# Mutations in a nanobody designed against ribosomal protein bS6

Target, small ribosomal subunit protein bS6 from Bacillales: MHKYELMYIVRPELDEEKLNANREKVQDVITQNEGETVELKHFGKRRLAYEINDNREGIYTVITFNGVEATVNELDRLIKLNDDVVRHMVINIDDKK

Starting binder, a nanobody (VHH): EVQLVESGGGVVQPGGSLRLSCAASGFTIRTSIMSWVRQAPGKGPEWVSSIIGIAGFILYADSVKGRFTISRDNSKNTLYLQMNSLRPEDTALYYCAKESFSDSEPYEYSSQGTLVTVSS

Here is the predicted structure of the unmutated complex.
Amino acid sequence: MHKYELMYIVRPELDEEKLNANREKVQDVITQNEGETVELKHFGKRRLAYEINDNREGIYTVITFNGVEATVNELDRLIKLNDDVVRHMVINIDDKK
Amino acid sequence: EVQLVESGGGVVQPGGSLRLSCAASGFTIRTSIMSWVRQAPGKGPEWVSSIIGIAGFILYADSVKGRFTISRDNSKNTLYLQMNSLRPEDTALYYCAKESFSDSEPYEYSSQGTLVTVSS
């Protein structure tokens, strides 16, 4: 059992229902794969204040969770199949101060 | 109660470097989304960089990628921006901000700003 932090960024044009559906799917994967959500931070429908030539504008969600390798592997698999997610990262934070 | 106090601005020649600091009190930056934002004369605010959460995920605007480095020292509750290879178009008021979880207020708290002038 380790502590992890996931950040993922979805396309900014998603409506509120799709945003919520994506957040629910992610949390369900965590709980269904021997994990538990510790904290979720999300920004709703807004623009982060940067512009780039591709789709780096987006809606950010940051989730702190406890889990095992299976939790992280299934999260990674689910997110890679999700066309709405433009970027994600999962980091083990056991040693972060 | 919440304060963000920045320093390190000044006048520098093109190609030069500056390091900005932003000391935070009243909240912990370790678990926050912290950003640098700049505003050039006569223009609106432009996001520069962010460092996010406990993992410290880092994002940069394309205009500064490869030249600027965001960092933080969680033990000092202080955010930094190392600016290298400065150009005249980097001239702006630079400020640090704590991002909001509210849709209506993208930056919950901001510092006053420090002027960076890049000129020959």
């Amino acid at each position: 059992m380790h502590k992890y932090e996931l950040m993922y960024i979805v396309r900014p044009e998603l409506d509120e229902e799709k945003l919520n559906a994506n957040r629910e799917k992610v949390q369900d994967v965590i709980t269904q794969n021997e994990g538990e959500t510790v904290e979720l931070k999300h920004f709703g429908k807004r623009r982060l204040a940067y512009e780039i030539n591709d789709n780096r504008e987006g809606i950010y969600t940051v989730i702190t969770f406890n889990g095992v390798e299976a939790t992280v592997n299934e999260l990674d698999r689910l997110i890679k199949l999700n066309d709405d997610v433009v970027r994600h990262m999962v980091i083990n934070i056991d040693d972060k101060k | 109660e919440v304060q963000l106090v920045e320093s390190g601005g000044g006048v520098v020649q093109p190609g030069g470097s500056l390091r900005l600091s932003c000391a935070a009190s009243g909240f912990t930056i370790r678990t926050s989304i912290m950003s640098w934002v700049r505003q050039a004369p006569g223009k609106g605010p432009e996001w520069v960089s962010s460092i996010i959460g406990i993992a410290g995920f880092i994002l940069y605007a394309d205009s500064v990628k490869g030249r600027f480095t965001i960092s933080r020292d969680n033990s000092k509750n202080t955010l930094y921006l190392q600016m290298n290879s400065l150009r005249p178009e980097d001239t702006a008021l630079y400020y640090c901000a704590k991002e909001s979880f509210s849709d209506s207020e993208p930056y919950e708290y901001s510092s006053q700003g420090t002027l960076v002038t890049v000129s020959s």

The site spans the target's β-sheet and adjoining loops. The binder's CDR2 lies on strands bearing target E5, M7, Y60, M89 and I91. CDR1 and CDR3 meet target F43, and CDR3 also reaches the loop containing target K45 and R46. Residues are numbered sequentially along each chain, without an antibody numbering scheme. All structures and binding effects are computed rather than measured, and may be in error.

## Trial 1: R30->E

Predicted affinity following R30->E turns out essentially unchanged. Binder R30 rests against the target's terminal K97 and hydrogen-bonds to its backbone, whereas the glutamate finds no lasting partner. The pose shifts and binder I54 picks up target K96. The arginine's contacts appear dispensable, and the starting design remains the running best.

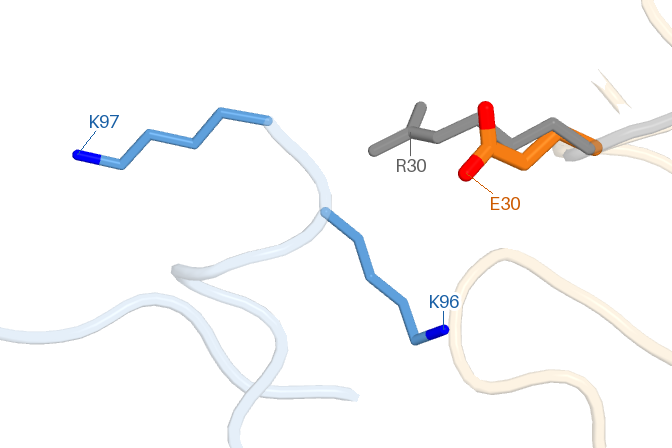
R30->E beside target K96 and K97, with the old side chain in gray, the new one in orange and target residues in blue. Dashes in these pictures mark polar contacts in a single prediction; the text follows the consensus of the predictions, so the two can differ.

## Trial 2: R30->P, G56->D and E99->D

With R30->P, G56->D and E99->D, the binder is predicted to rank alongside the running best. Proline gives up target K97, and position 56 goes from grazing target E5 to grazing K96. Binder E99 only brushes target L48, but in the shifted pose D99 forms a salt bridge with target R46. Gains and losses may cancel, or each may be small. None of these mutations is kept.

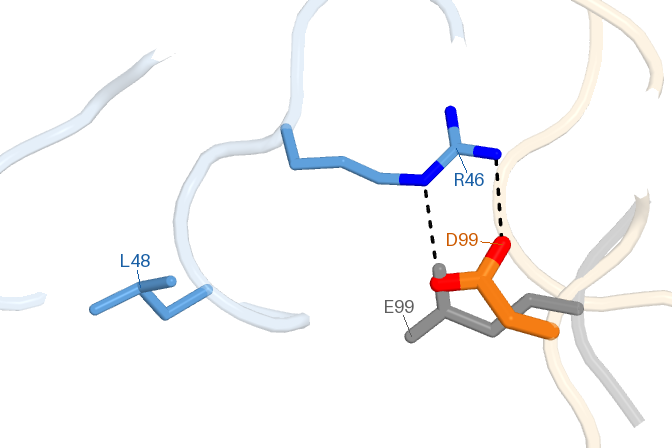
E99->D with target R46 and L48.

## Trial 3: I54->F

Under I54->F, modelled affinity for the target goes down. Binder I54 sits against target I93 while its backbone hydrogen-bonds to target E5. The variant cannot be placed reliably, so its contacts are unknown, but a bulky ring may fit this spot less well than a branched aliphatic chain.

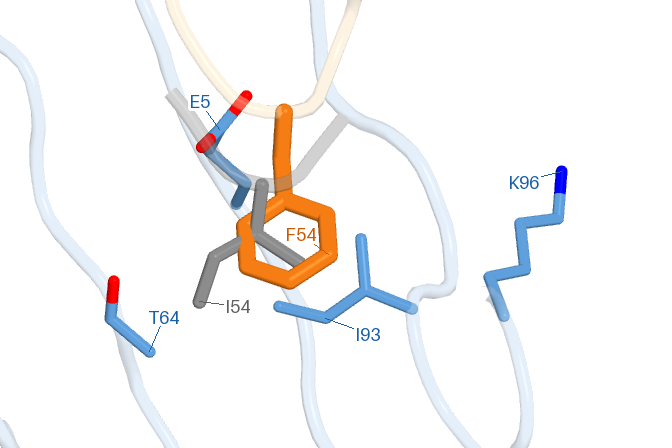
I54->F with target E5, T64, I93 and K96.

## Trial 4: F57->L

Computed against the running best, F57->L is negative for binding. Binder F57 covers a largely nonpolar patch of sheet, touching target E5, L6, M7, M89 and I91. No dependable pose emerges with leucine, which is also hydrophobic but probably too small to span the same surface.

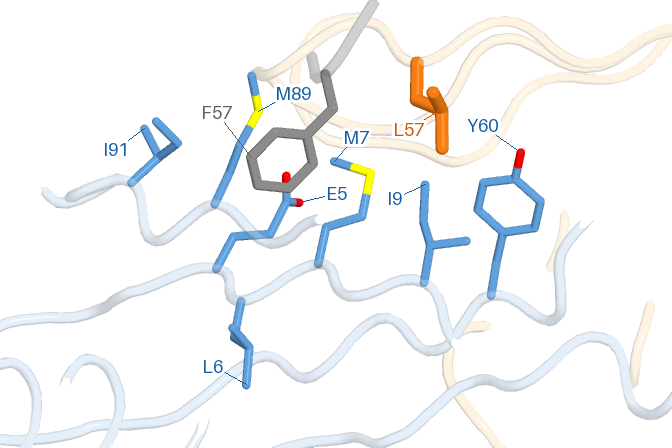
F57->L with target E5, L6, M7, M89 and I91.

## Trial 5: A55->S

Against the target, A55->S makes for a worse predicted binder. Binder A55 tucks against target E5 and I91, with a backbone hydrogen bond to E5. The variant's placement is uncertain. Serine adds only a hydroxyl, which suggests that this position has little tolerance for extra bulk or polarity.

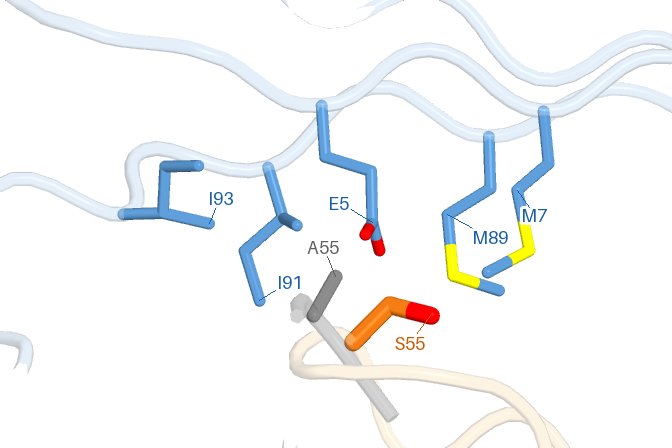
A55->S with target E5, I91 and I93.

## Trial 6: R30->W

Predicted affinity following R30->W turns out about the same. Tryptophan loses the arginine's hold on target K97 and establishes nothing stable in its place, again suggesting that binder position 30 contributes little. R30 stays.

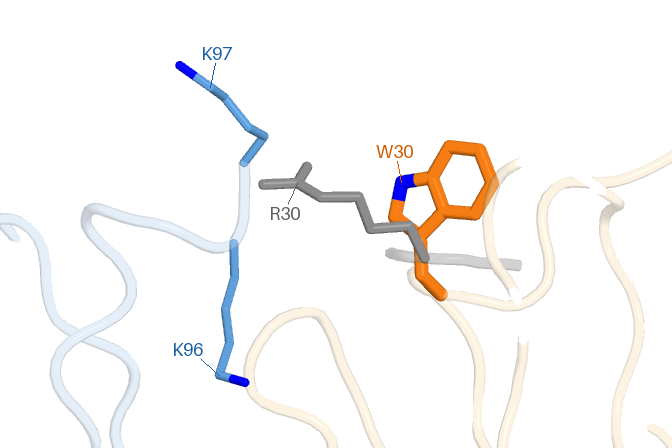
R30->W with target K96 and K97.

## Trial 7: G53->P

With G53->P, the binder is predicted to rank far below the running best. Binder G53 hardly meets target E5, so lost contact does not explain the drop, and the variant has no reliable pose. Proline restricts the backbone and may distort the loop that presents binder I54 and A55 to target E5.

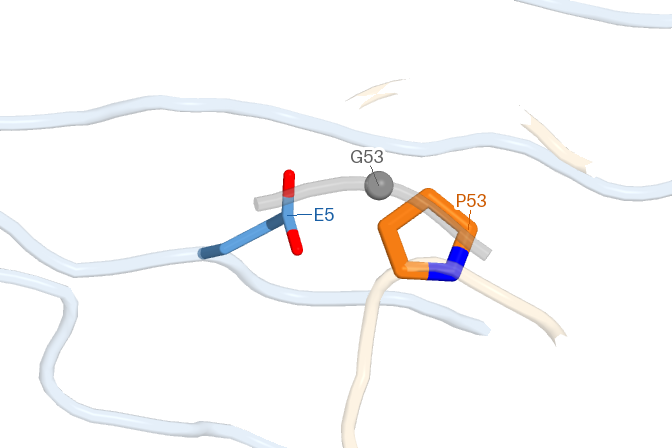
G53->P with target E5.

## Trial 8: F57->M, E99->D and S100->R

Under F57->M, E99->D and S100->R, expected affinity goes down. The mutations remove the ring over the sheet, shorten an acid near target L48 and enlarge a residue whose backbone bonds to target R46. The new contacts are unresolved. Loss of the ring is a plausible cause given trial 4, but it is not isolated here.

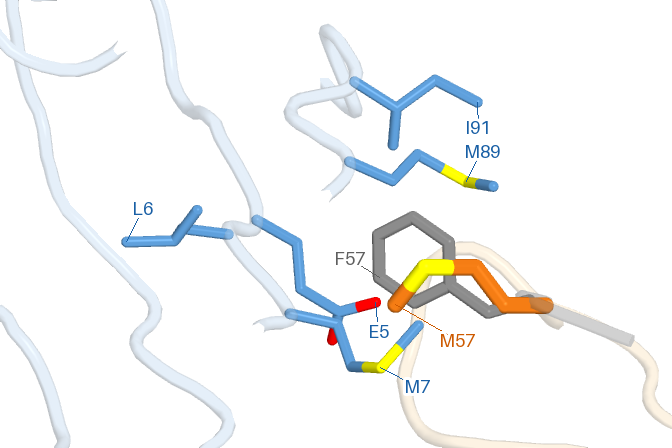
F57->M with target E5, L6, M7, M89 and I91.

## Trial 9: T31->S, A55->Y and S100->Y

The computed effect of T31->S, A55->Y and S100->Y is negative for binding. In the running best, T31 skims target K41, A55 lies against target E5 and I91, and the S100 backbone bonds to target R46. The variant yields no trustworthy complex. Tyrosine may crowd the space that alanine occupies, although the other mutations could contribute.

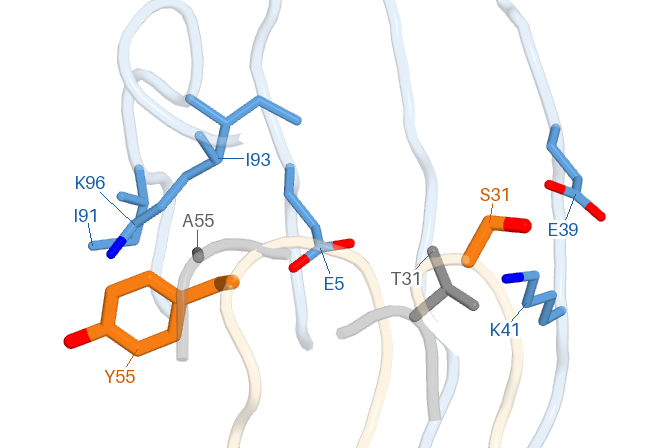
A55->Y and T31->S with target E5, K41 and I91.

## Trial 10: L59->N

Against the target, L59->N makes for a roughly unchanged binder in the prediction. Binder L59 leans on target Y60 and R87, while asparagine hydrogen-bonds to Y60. Elsewhere, binder E99 gains target F43 and a salt bridge with R47, and binder I54 gains target K96. Binder A55 and F57 lose their packing against target E5 and L6, respectively. The exchange seems even, and L59 stays.

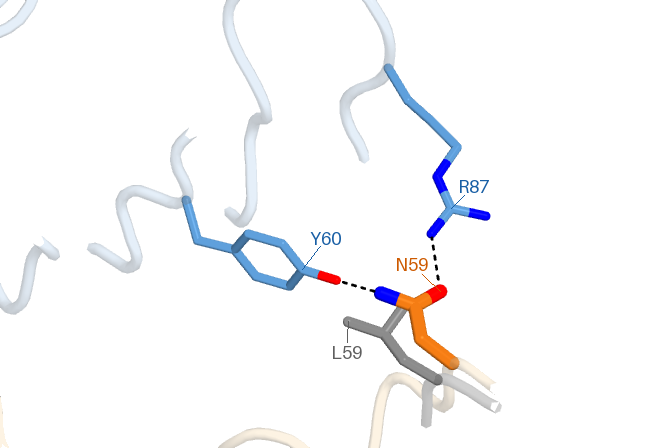
L59->N with target Y60 and R87.

## Trial 11: R30->Y, I52->W and I54->N

Predicted affinity following R30->Y, I52->W and I54->N turns out much lower. Binder I52 ordinarily contacts target M7 and Y60, and binder I54 contacts target I93, but the variant has no well-defined position. Tryptophan may be too large and asparagine too polar for these surfaces. Losing the R30 contact with target K97 is a less likely cause, since other substitutions there are tolerated.

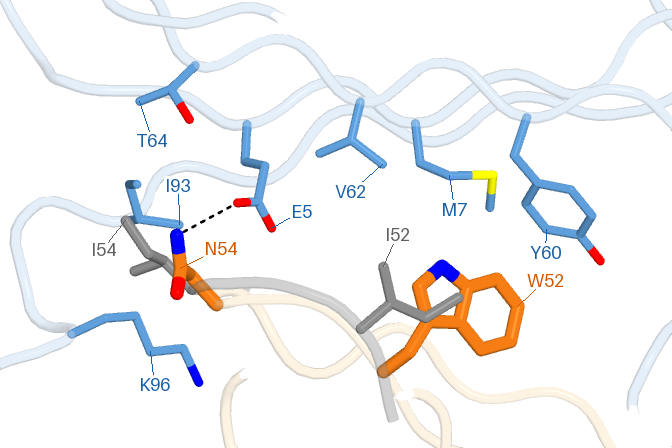
I54->N and I52->W with target E5, M7, Y60 and I93.

## Trial 12: R30->E, I33->F and L59->W

With R30->E, I33->F and L59->W, the binder is predicted to rank level with the running best. Binder E30 still touches target K97, without the hydrogen bond. Binder F33 keeps target F43 and adds Y60, while binder W59 keeps target R87 and trades Y60 for M7. Opposing effects could be hidden in the combination, which is not carried forward.

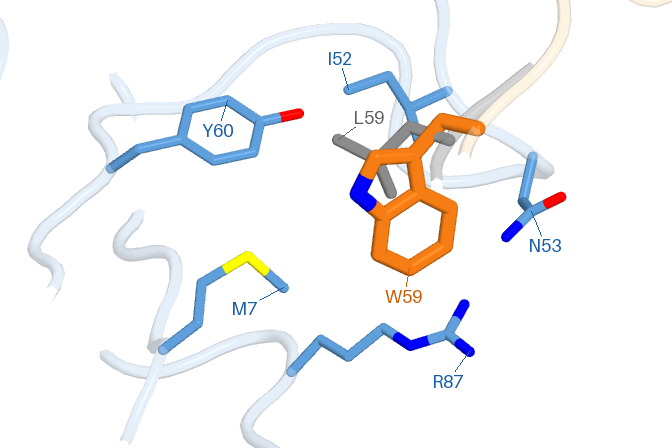
L59->W with target M7, Y60 and R87.

## Trial 13: A55->L, L59->F and F101->Y

Under A55->L, L59->F and F101->Y, modelled affinity goes down. All three enlarge side chains already in contact: A55 with target E5 and I91, L59 with target Y60 and R87, and F101 with target F43. No convincing pose is found. Crowding at position 55 would agree with trial 5, but the effects cannot be separated.

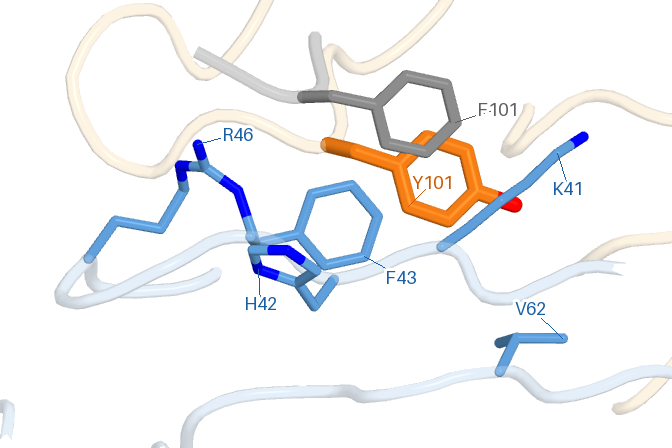
F101->Y, with the variant laid onto the earlier design's pose, beside target K41, H42 and F43.

## Trial 14: T31->D, I33->R and A55->Y

Computed against the running best, T31->D, I33->R and A55->Y are together strongly negative for binding. The variant's binding geometry is unresolved. Beyond possible crowding near target E5 and I91, it puts a charge where binder I33 makes nonpolar contact with target F43, which may deepen the loss. The effect of an acid near target K41 is unknown.

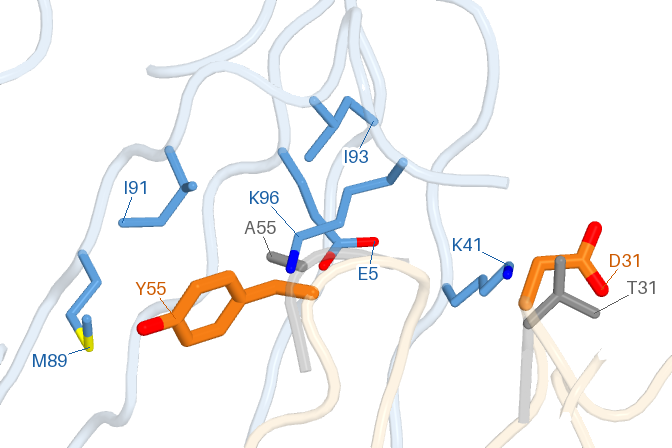
A55->Y and T31->D with target E5, K41 and I91.

## Trial 15: I54->L, A55->F and F101->Y

Against the target, I54->L, A55->F and F101->Y make for a worse predicted binder. Both residues whose backbones bond to target E5 change, and the ring against target F43 gains a hydroxyl. The new contacts cannot be assigned with confidence. Bulk at position 55 is again suspect, and F101->Y, never tried without it, cannot be judged alone. The starting design is still the running best.

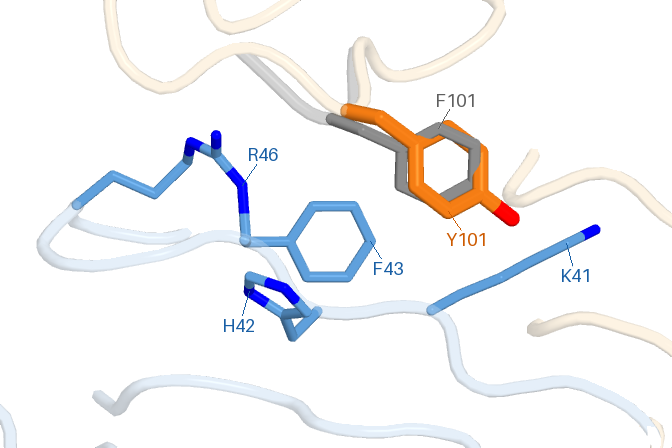
F101->Y, with the variant superposed on the earlier design's pose, beside target K41, H42, F43 and R46.

## Trial 16: S100->A, F101->E and P106->W

Predicted affinity following S100->A, F101->E and P106->W turns out higher. Binder A100 loses the backbone hydrogen bond to target R46 and only brushes H42, F43 and R47. Position 101 exchanges packing against target F43 for a salt bridge with K41, despite the like charge of target E39 nearby. Where proline has no stable contact, binder W106 lies against target R46, R47 and I52. Binder framework residues E46 and W47 also reach target N53 and N55, respectively.

Charge pairing and a broad ring against the target loop could both help, but no single mutation can be credited. All three enter the new running best.

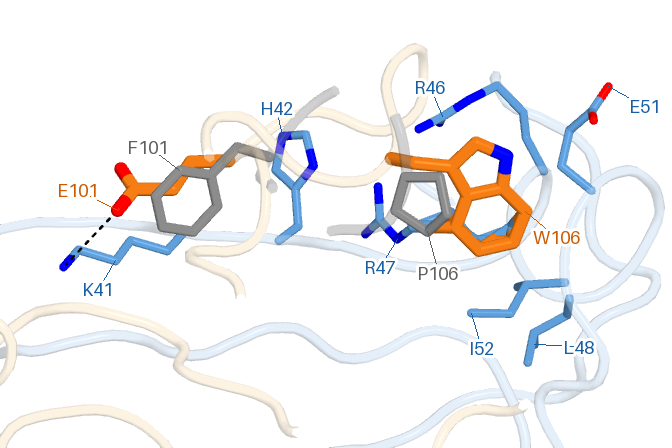
P106->W and F101->E with target K41, R46, R47 and I52.

## Trial 17: S50->N

With S50->N, the binder is predicted to rank alongside the new running best. Binder S50 scarcely reaches target R56, whereas asparagine hydrogen-bonds to target Y60. Binder I54 gains target K96, and binder F57 loses target L6. As in trial 10, a bond to Y60 brings no clear benefit, perhaps because it replaces bonds to water. S50 stays.

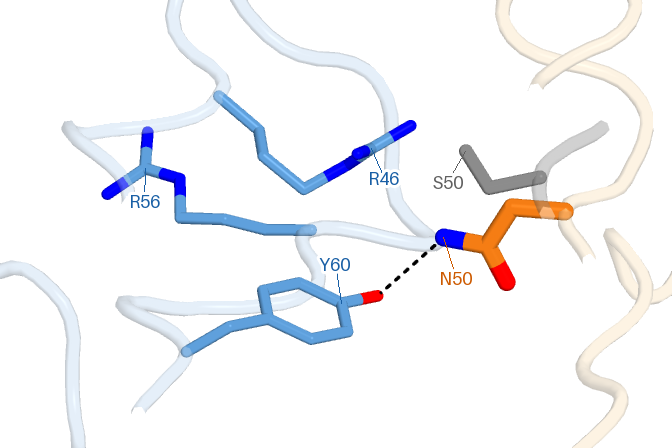
S50->N with target R46, R56 and Y60.

## Trial 18: I33->F

Under I33->F, predicted affinity goes up sharply. Binder I33 contacts only target F43, while phenylalanine reaches both F43 and Y60, plausibly joining them in an aromatic cluster. Binder S102 also settles against target H42 and hydrogen-bonds to its backbone, although binder P45 and E46 lose target I52 and N53. The mutation is kept.

The same substitution is part of the neutral trial 12. Its companions there may mask the benefit, or the benefit may depend on the altered CDR3.

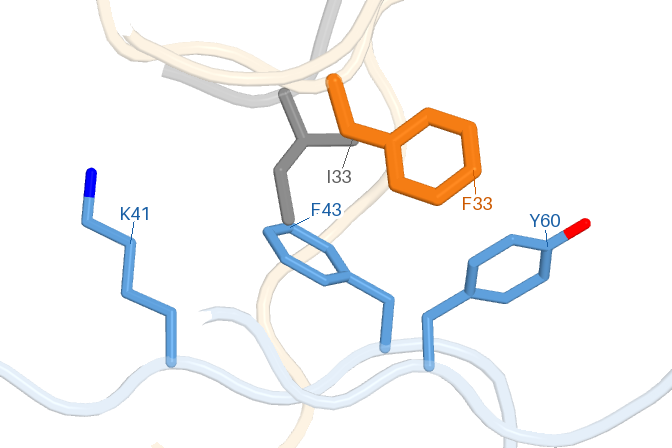
I33->F with target K41, F43 and Y60.

## Final design: I33->F, S100->A, F101->E and P106->W

The best design overall, predicted to bind far better than the start: EVQLVESGGGVVQPGGSLRLSCAASGFTIRTSFMSWVRQAPGKGPEWVSSIIGIAGFILYADSVKGRFTISRDNSKNTLYLQMNSLRPEDTALYYCAKEAESDSEWYEYSSQGTLVTVSS

Its interface is modelled with confidence and retains the CDR2 contacts. Binder S102 and D103 engage target H42, binder E99 forms a salt bridge with target R56, and binder E108 meets target A49 and Y50. Binder E101 rests against target K41 and F43, but neither its salt bridge nor the W106 contacts appear in this model, so the explanation for trial 16 remains tentative.

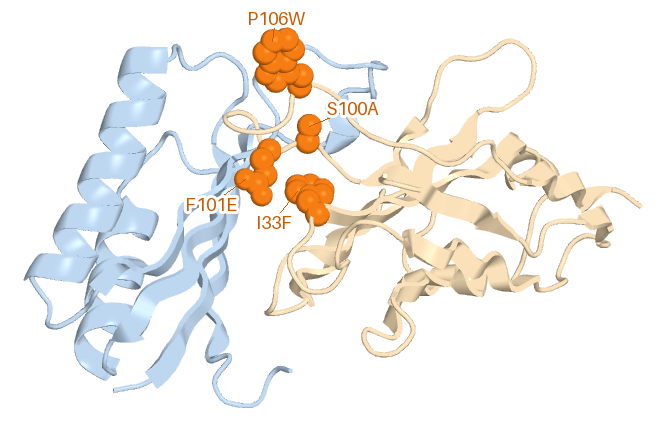
The final complex, with the target in pale blue, the binder in pale orange and side chains that differ from the start as orange spheres.

## What the target wants from a binder

The predictions favor aromatic rings at two binder positions: F57 over target M7, M89 and I91, and F33 against target F43 and Y60. Near target E5 they favor a closely fitted loop, with glycine at 53, isoleucine at 54 and alanine at 55. Isoleucine also appears to suit binder position 52, though it is never varied alone. In CDR3, A100, E101 and W106 are favored as a set.

Binder positions 30, 50 and 59 tolerate substitution without a clear predicted gain, even when a hydrogen bond to target Y60 is added. The predictions argue against proline at 53, phenylalanine at 54, anything larger than alanine at 55 and loss of the ring at 57. On the weaker evidence of combined mutations, they also disfavor arginine at 33, tryptophan at 52 and asparagine at 54.